# Side-chain replacements in a minibinder for a CENP-V/GFA domain-containing protein

The starting design is a 64-residue helical minibinder that rests its first and third helices against a CENP-V/GFA domain-containing protein.

Target sequence: MPEARTYHGQCHCGAVRYEATTDLSSLADCNCSRCRRLGWIMQSLPAENFRLISGEDRLTLYHFNTMGIDHLFCATCGIESFARGHDGEGRELVMINVNCLEDAPPVDRAAISHWDGASF

Starting binder: SNHEGMRAFFKFMLYNIPLSKRKKKIIEKLFEELMKKMEKTDDPGEKQRLFQEFQKKMREVKNQ

Computed backbone of the complex, before any changes:
Amino acid sequence: MPEARTYHGQCHCGAVRYEATTDLSSLADCNCSRCRRLGWIMQSLPAENFRLISGEDRLTLYHFNTMGIDHLFCATCGIESFARGHDGEGRELVMINVNCLEDAPPVDRAAISHWDGASF
Amino acid sequence: SNHEGMRAFFKFMLYNIPLSKRKKKIIEKLFEELMKKMEKTDDPGEKQRLFQEFQKKMREVKNQ
């Protein structure tokens, strides 16, 4: 089992930067209308394993439907490098865009879980 | 196996969408049944089939 490591993520222009500590063991994608357009590969983390380094004032918030997920994209380059949400007990979770990690190994595409989010 | 991460993603999805509490409980039960079945096999192909079966059942509950 791979060990957790701290990776460095950013949007395309570099204004939004963060650290994420994870073993990348639960990669997922989703076919819902936003995820399909964004094309991201996701890894969830508890919020304590995520640290925003810079660019908080450069993020634009997008909600759709009635929820719950804070989609956060760089106001300059448009990249959603992470999103925030919660579990059913109020604990904060972060979903990182794995394609935004600068120092991660190549994604093993066979390990990606393909969620049918369009049916939600 | 990536069961812990899979549970985290499921909860992220389930508790951040507009669905009735009753339907959420039904889908949560279906997910736990999936996890139990996946723990009984090491075959990646069987795990994939079980996951697709769960998603079909989830769609049926949401469409009721």
């Amino acid at each position: 089992m791979p060990e957790a490591r701290t990776y460095h993520g950013q949007c395309h222009c570099g204004a939004v930067r963060y650290e994420a500590t994870t073993d990348l063991s639960s990669l997922a994608d989703c076919n819902c209308s936003r995820c399909r357009r964004l094309g991201w590969i996701m890894q969830s983390l508890p919020a304590e394993n995520f640290r925003l380094i810079s660019g908080e004032d450069r993020l634009t918030l997008y909600h759709f439907n009635t929820m719950g997920i804070d989609h956060l994209f760089c106001a300059t380059c448009g990249i959603e490098s992470f999103a925030r949400g919660h579990d059913g007990e109020g604990r904060e979770l972060v979903m990182i865009n794995v394609n935004c990690l600068e120092d991660a190994p190549p994604v093993d595409r066979a390990a990606i879980s393909h969620w049918d989010g369009a049916s939600f | 196996s990536n069961h812990e991460g899979m549970r985290a993603f499921f909860k992220f999805m389930l508790y951040n969408i507009p669905l009735s509490k009753r339907k959420k409980k039904i889908i949560e039960k279906l997910f736990e049944e999936l996890m139990k079945k996946m723990e009984k096999t090491d075959d990646p192909g069987e795990k994939q089939r079980l996951f697709q079966e769960f998603q079909k059942k989830m769609r049926e509950v949401k469409n009721q």

The binder's first helix lies across target strands bearing Met42, Leu93, Met95 and Trp115, while its third follows the target's tail from His114 to Phe120. All structures and outcomes here are computed predictions, and none comes from an assay. Each design is compared with the reference, meaning the best design so far.

## P18L

What does leucine do in place of binder Pro18, a loop residue that grazes target Asn65 and Thr66?

The replacement is predicted to be harmless, and the reference stays. Leucine settles against Thr66, but this peripheral contact apparently adds little.

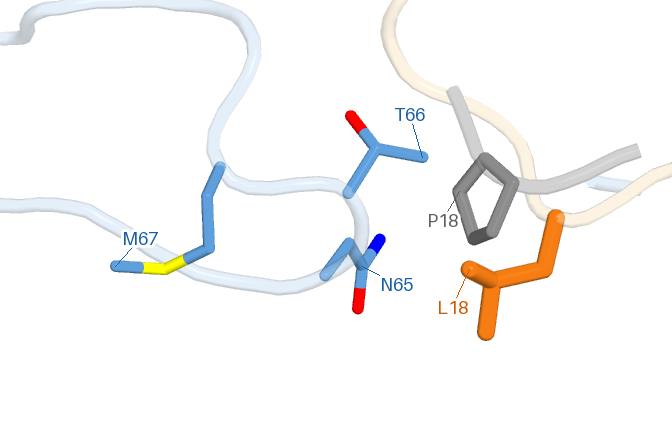
P18L beside target Asn65, Thr66 and Met67, with the old side chain gray, the new one orange and target residues blue. Dashes in these pictures mark polar contacts in a single prediction; the text follows the consensus of the predictions, so the two can differ.

## F10Y

Binder Phe10, in the first helix, leans on target Trp115. What if it gains a hydroxyl?

Predicted affinity holds about level, so phenylalanine stays. Tyrosine has no lasting target contact, and gains and losses elsewhere may cancel.

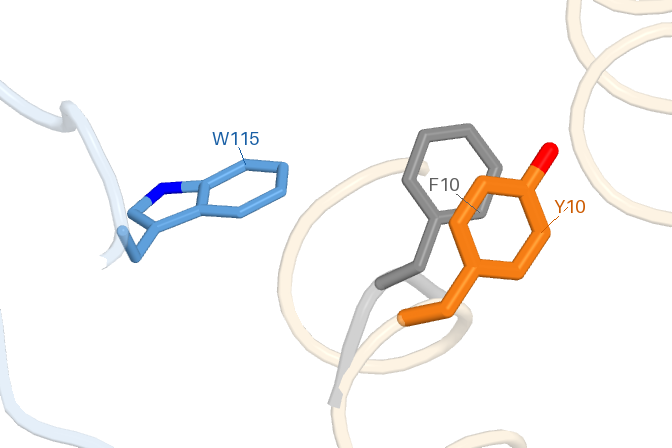
F10Y with target Trp115.

## M13F

How does phenylalanine compare with binder Met13, which touches target Phe120 from the first helix?

Predicted affinity rises sharply, and this design becomes the reference. Phe13 meets target Trp115, Asp116, Gly117 and Phe120, and binder Phe54 now reaches Trp115 too. The broad ring probably fills the space between the target's aromatics better than methionine.

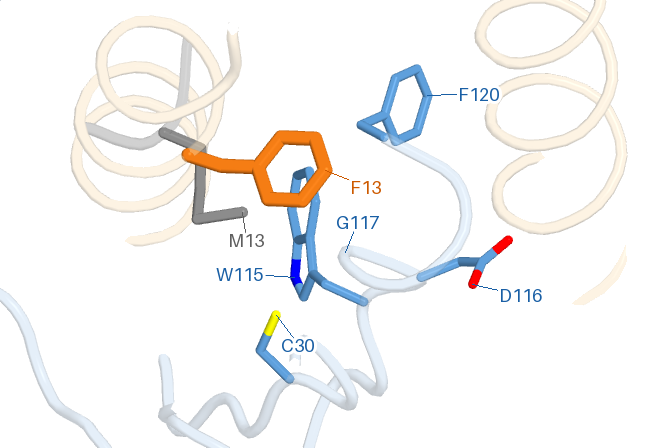
M13F among target Cys30, Trp115, Asp116, Gly117 and Phe120.

## F51Y

In the third helix, binder Phe51 lies against target Ser113, His114 and Trp115. What follows from tyrosine here?

The replacement is predicted to be very harmful. No reliable bound arrangement emerges, so contacts cannot explain why. The hydroxyl may lack room or a hydrogen-bond partner.

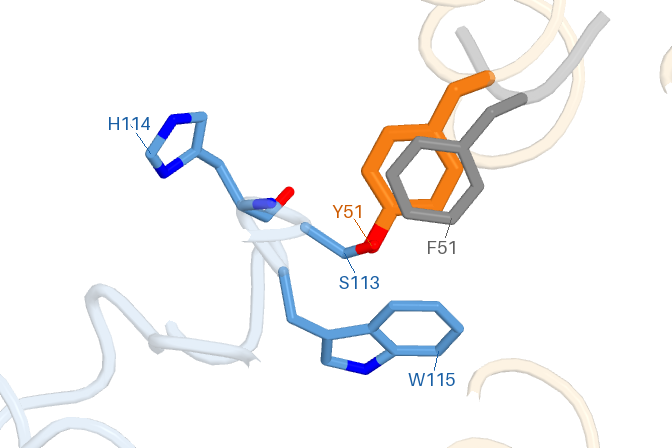
F51Y beside target Ser113, His114 and Trp115.

## F31M

What happens when methionine replaces binder Phe31, a second-helix residue that only brushes target Trp115?

The modelled interaction gets weaker. Methionine makes no stable target contact, and binder Arg59 leaves target Phe120. The ring may help support the binder's own helices.

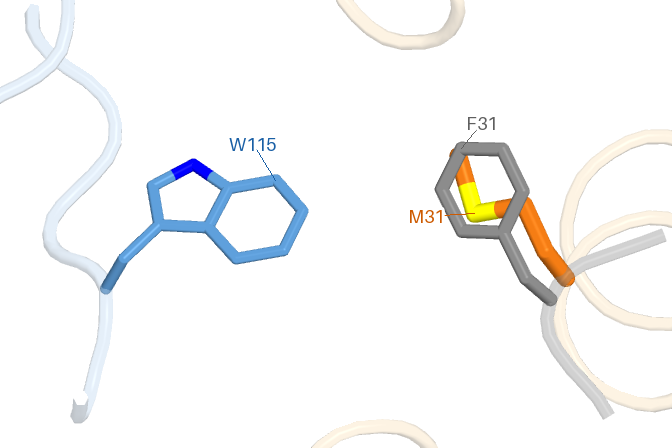
F31M with target Trp115.

## N16Q

Binder Asn16 ends the first helix against target Ile69. How does the longer glutamine fare?

Predicted affinity is essentially unchanged, and asparagine is kept. Gln16 retains Ile69 and forms backbone hydrogen bonds with target Asn65 and Thr66, suggesting that either amide fits.

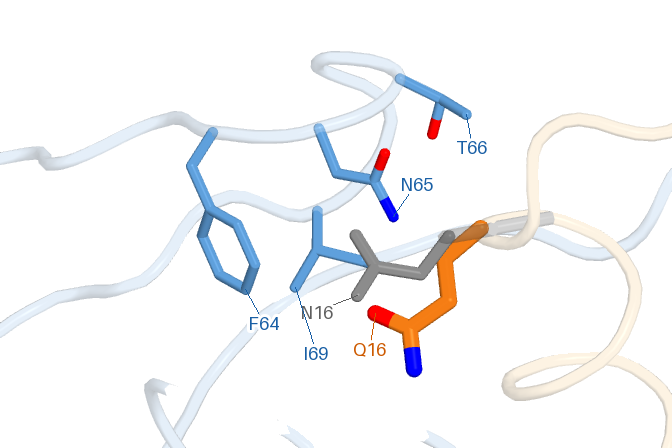
N16Q near target Phe64, Asn65, Thr66 and Ile69.

## F9V

What does valine do at binder Phe9, which contacts target Ala28, Met42, Met95 and Trp115 from the first helix?

Predicted affinity falls steeply. Valine keeps Ala28 and Trp115 but loses both methionines, probably leaving a hydrophobic hollow underfilled.

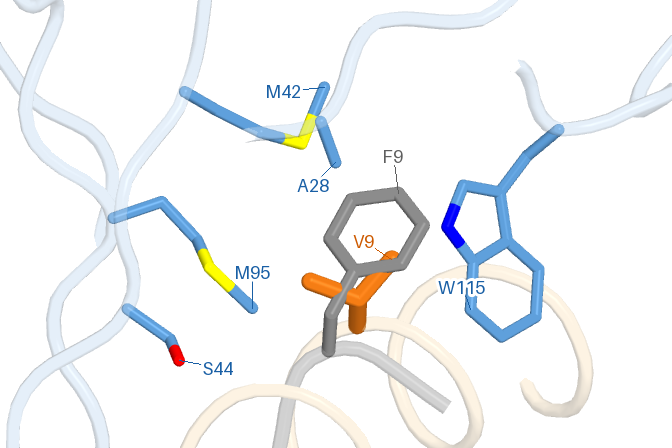
F9V among target Ala28, Met42, Ser44, Met95 and Trp115.

## A8L

Next door, binder Ala8 makes only glancing contact with target Ser44 and Leu93. What if it becomes leucine?

The replacement is predicted to be helpful and joins M13F in the reference. Leu8 rests on target Ser44 and Leu45, likely covering strand surface beyond alanine's reach.

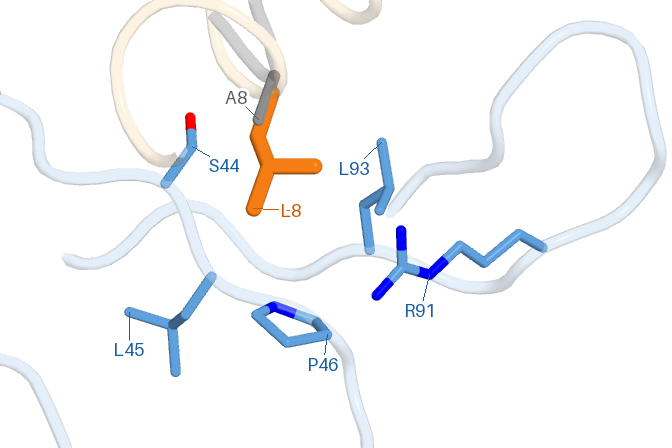
A8L near target Ser44, Leu45, Pro46, Arg91 and Leu93.

## L19R

How does arginine compare with binder Leu19, a loop residue lying on target Phe120?

The modelled interaction gets much weaker. Arginine still touches Phe120 and hydrogen-bonds to its backbone, but binder Phe13 loses target Asp116 and binder Phe54 loses target Trp115. A charged group may disturb the surrounding nonpolar packing.

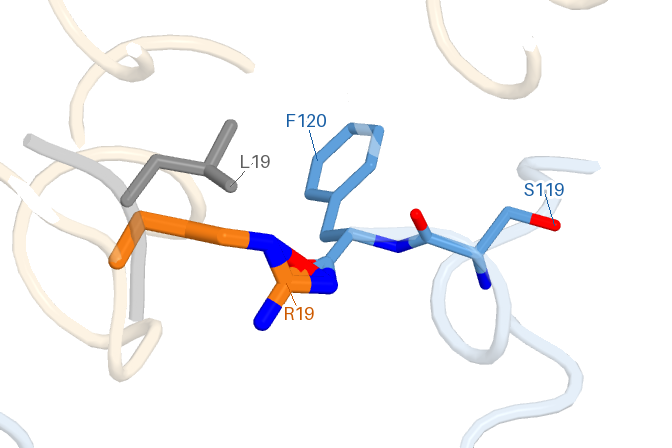
L19R beside target Ser119 and Phe120.

## L8G

Binder Leu8 now sits on target Ser44 and Leu45. What comes of changing it to glycine?

Predicted affinity decreases, so leucine stays. Glycine merely skims target Ser44 and Leu93. Lost packing is the likely cause, perhaps compounded by glycine's tendency to loosen helices.

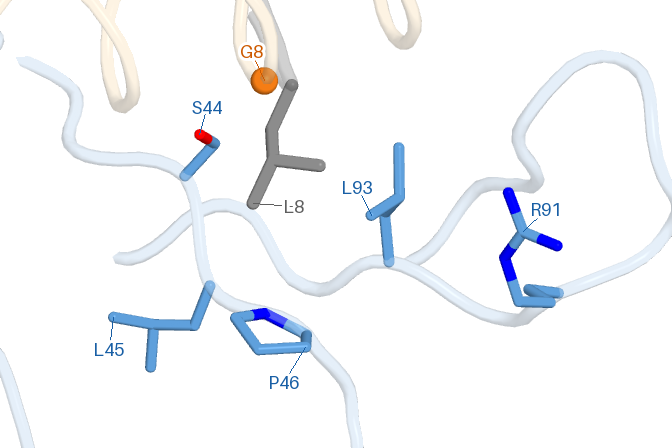
L8G near target Ser44, Leu45, Pro46, Arg91 and Leu93.

## F9W

What does tryptophan do at binder Phe9, amid target Ala28, Met42, Met95 and Trp115?

This replacement is predicted to be harmful. Tryptophan keeps those partners and adds target Cys30, but binder Lys11 comes near the like-charged target Arg91. Taken with valine, this suggests a site sized for phenylalanine.

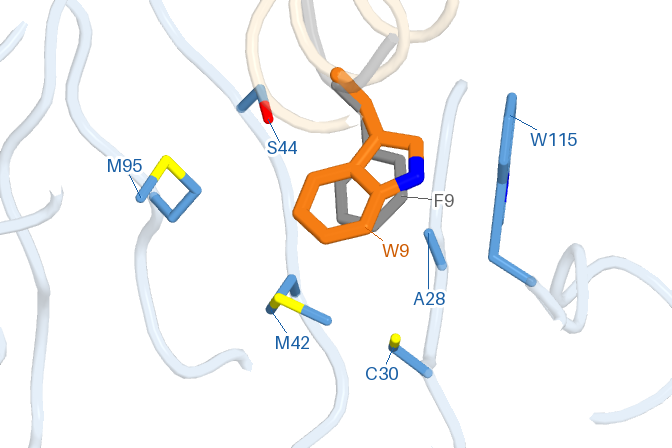
F9W among target Ala28, Cys30, Met42, Ser44, Met95 and Trp115.

## M58V

Binder Met58 reaches from the third helix to target Phe120. How does valine fare there?

Predicted affinity falls substantially. Valine still touches Phe120, but binder Leu19 no longer does, and binder Phe13 and Phe51 also shed contacts. A short, branched side chain may support both the helix and its neighbors poorly.

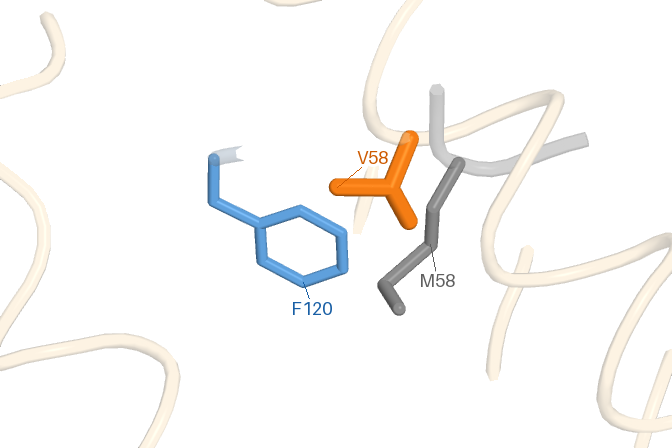
M58V with target Phe120.

## N16R

In the current reference, binder Asn16 touches target Ile69 and makes backbone hydrogen bonds with target Asn65 and Thr66. What if it becomes arginine?

The modelled interaction weakens. Arginine trades these partners for target Met67, while binder Phe9 and Phe12 lose some packing. Its length and charge may displace the first helix.

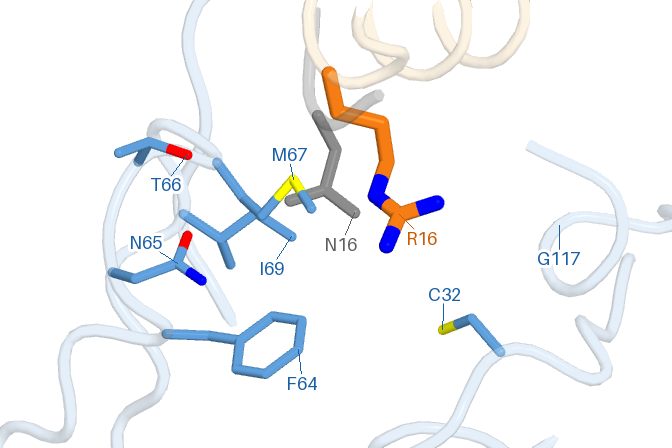
N16R with target Cys32, Phe64, Asn65, Thr66, Met67, Ile69 and Gly117.

## K62D

Late in the third helix, binder Lys62 lies on target Phe120 and hydrogen-bonds to the backbone of target Ser119. What does aspartate do?

Predicted affinity decreases. Asp62 keeps Phe120 but loses the hydrogen bond, plausibly because a carboxylate cannot donate to a backbone oxygen.

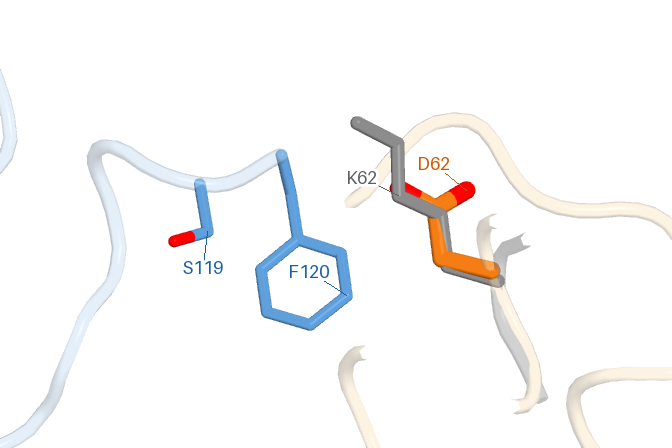
K62D beside target Ser119 and Phe120.

## N16H

How does histidine compare with binder Asn16 against target Asn65, Thr66 and Ile69?

It is predicted to be strongly harmful. Histidine exchanges those contacts for a hydrogen bond to the backbone of target His86, and binder Lys11 and Phe12 lose packing. A rigid ring may fit poorly where either amide is accepted.

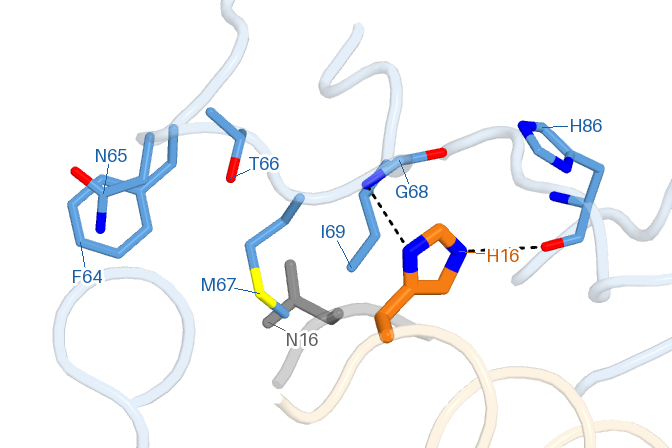
N16H with target Phe64, Asn65, Thr66, Met67, Gly68, Ile69 and His86.

## F10I

What happens when isoleucine replaces binder Phe10 against target Trp115?

Predicted affinity falls by a wide margin. Isoleucine retains Trp115, but binder Met6, Leu8 and Phe13 lose contacts as new backbone hydrogen bonds appear elsewhere. Since tyrosine is tolerated without steadily touching Trp115, the ring may matter mainly for the binder's shape.

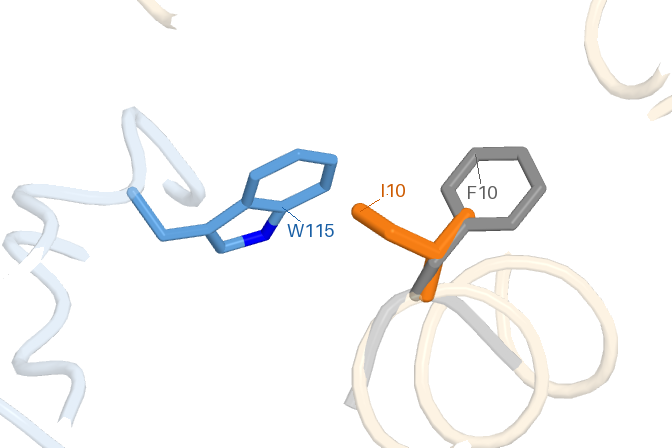
F10I with target Trp115.

## R59E

In the third helix, binder Arg59 forms a salt bridge with target Asp116 and touches target Ser119 and Phe120. What does reversing its charge do?

The modelled interaction becomes far weaker. Glutamate keeps only the Ser119 packing and sits near Asp116, so repulsion probably replaces attraction.

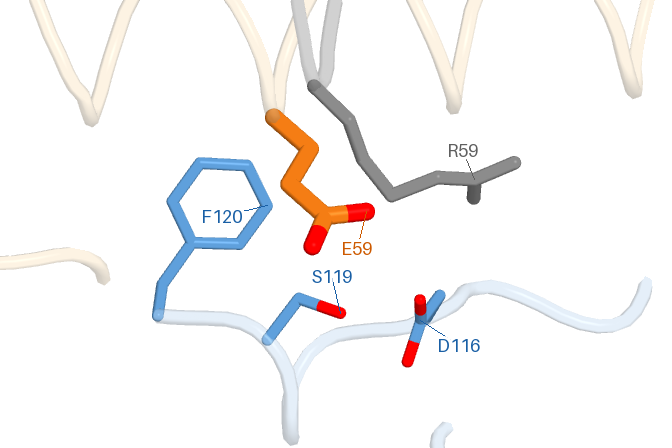
R59E near target Asp116, Ser119 and Phe120.

## N16P

What does proline do at binder Asn16, the partner of target Asn65, Thr66 and Ile69?

Predicted affinity falls. Proline keeps Ile69 and the backbone bond with Thr66 but loses Asn65, and binder Tyr15 loses its own bond with Thr66. With neither a side-chain amide nor a backbone NH, proline may distort the helix end.

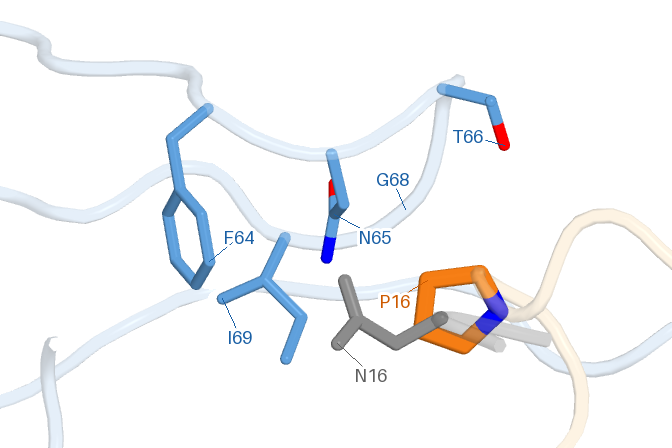
N16P near target Phe64, Asn65, Thr66, Gly68 and Ile69.

## The resulting design

The best design overall carries M13F and A8L. Its predicted affinity is far above that of the starting design, and its interface is modelled with confidence.

Final binder: SNHEGMRLFFKFFLYNIPLSKRKKKIIEKLFEELMKKMEKTDDPGEKQRLFQEFQKKMREVKNQ

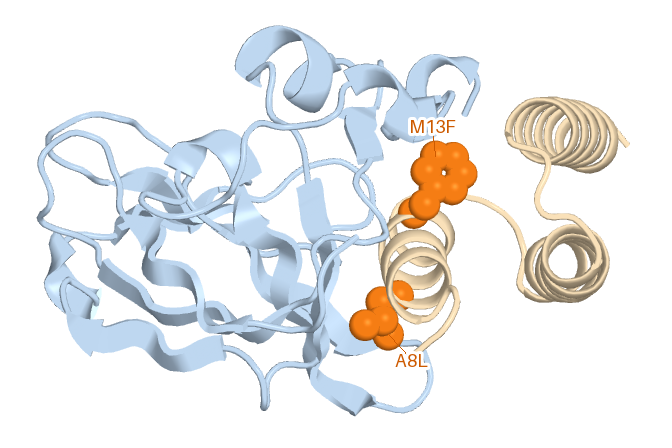
The whole final complex, with the target pale blue, the binder pale orange and the side chains that differ from the start as orange spheres.

## What does this target want from a binder?

The predictions favor close nonpolar packing on the target's strands and around its Trp115 and Phe120. In the binder, that means phenylalanine at positions 9, 13 and 51, leucine at 8 and 19, and methionine at 58. Aromatic rings at 10 and 31 may serve as supports. Binder Phe12, never replaced here, also makes broad contact across the target's strands.

Among polar binder positions, the predictions favor arginine at 59 opposite target Asp116, lysine at 62 near the backbone of target Ser119, and asparagine or glutamine at 16. Position 18 accepts proline or leucine.

They argue against a smaller or larger side chain at 9, glycine at 8, isoleucine at 10, valine at 58, tyrosine at 51, arginine at 19, acids at 59 or 62, and arginine, histidine or proline at 16. Several of these keep or add a local contact while neighbors lose theirs, so each replacement is best judged across the whole interface.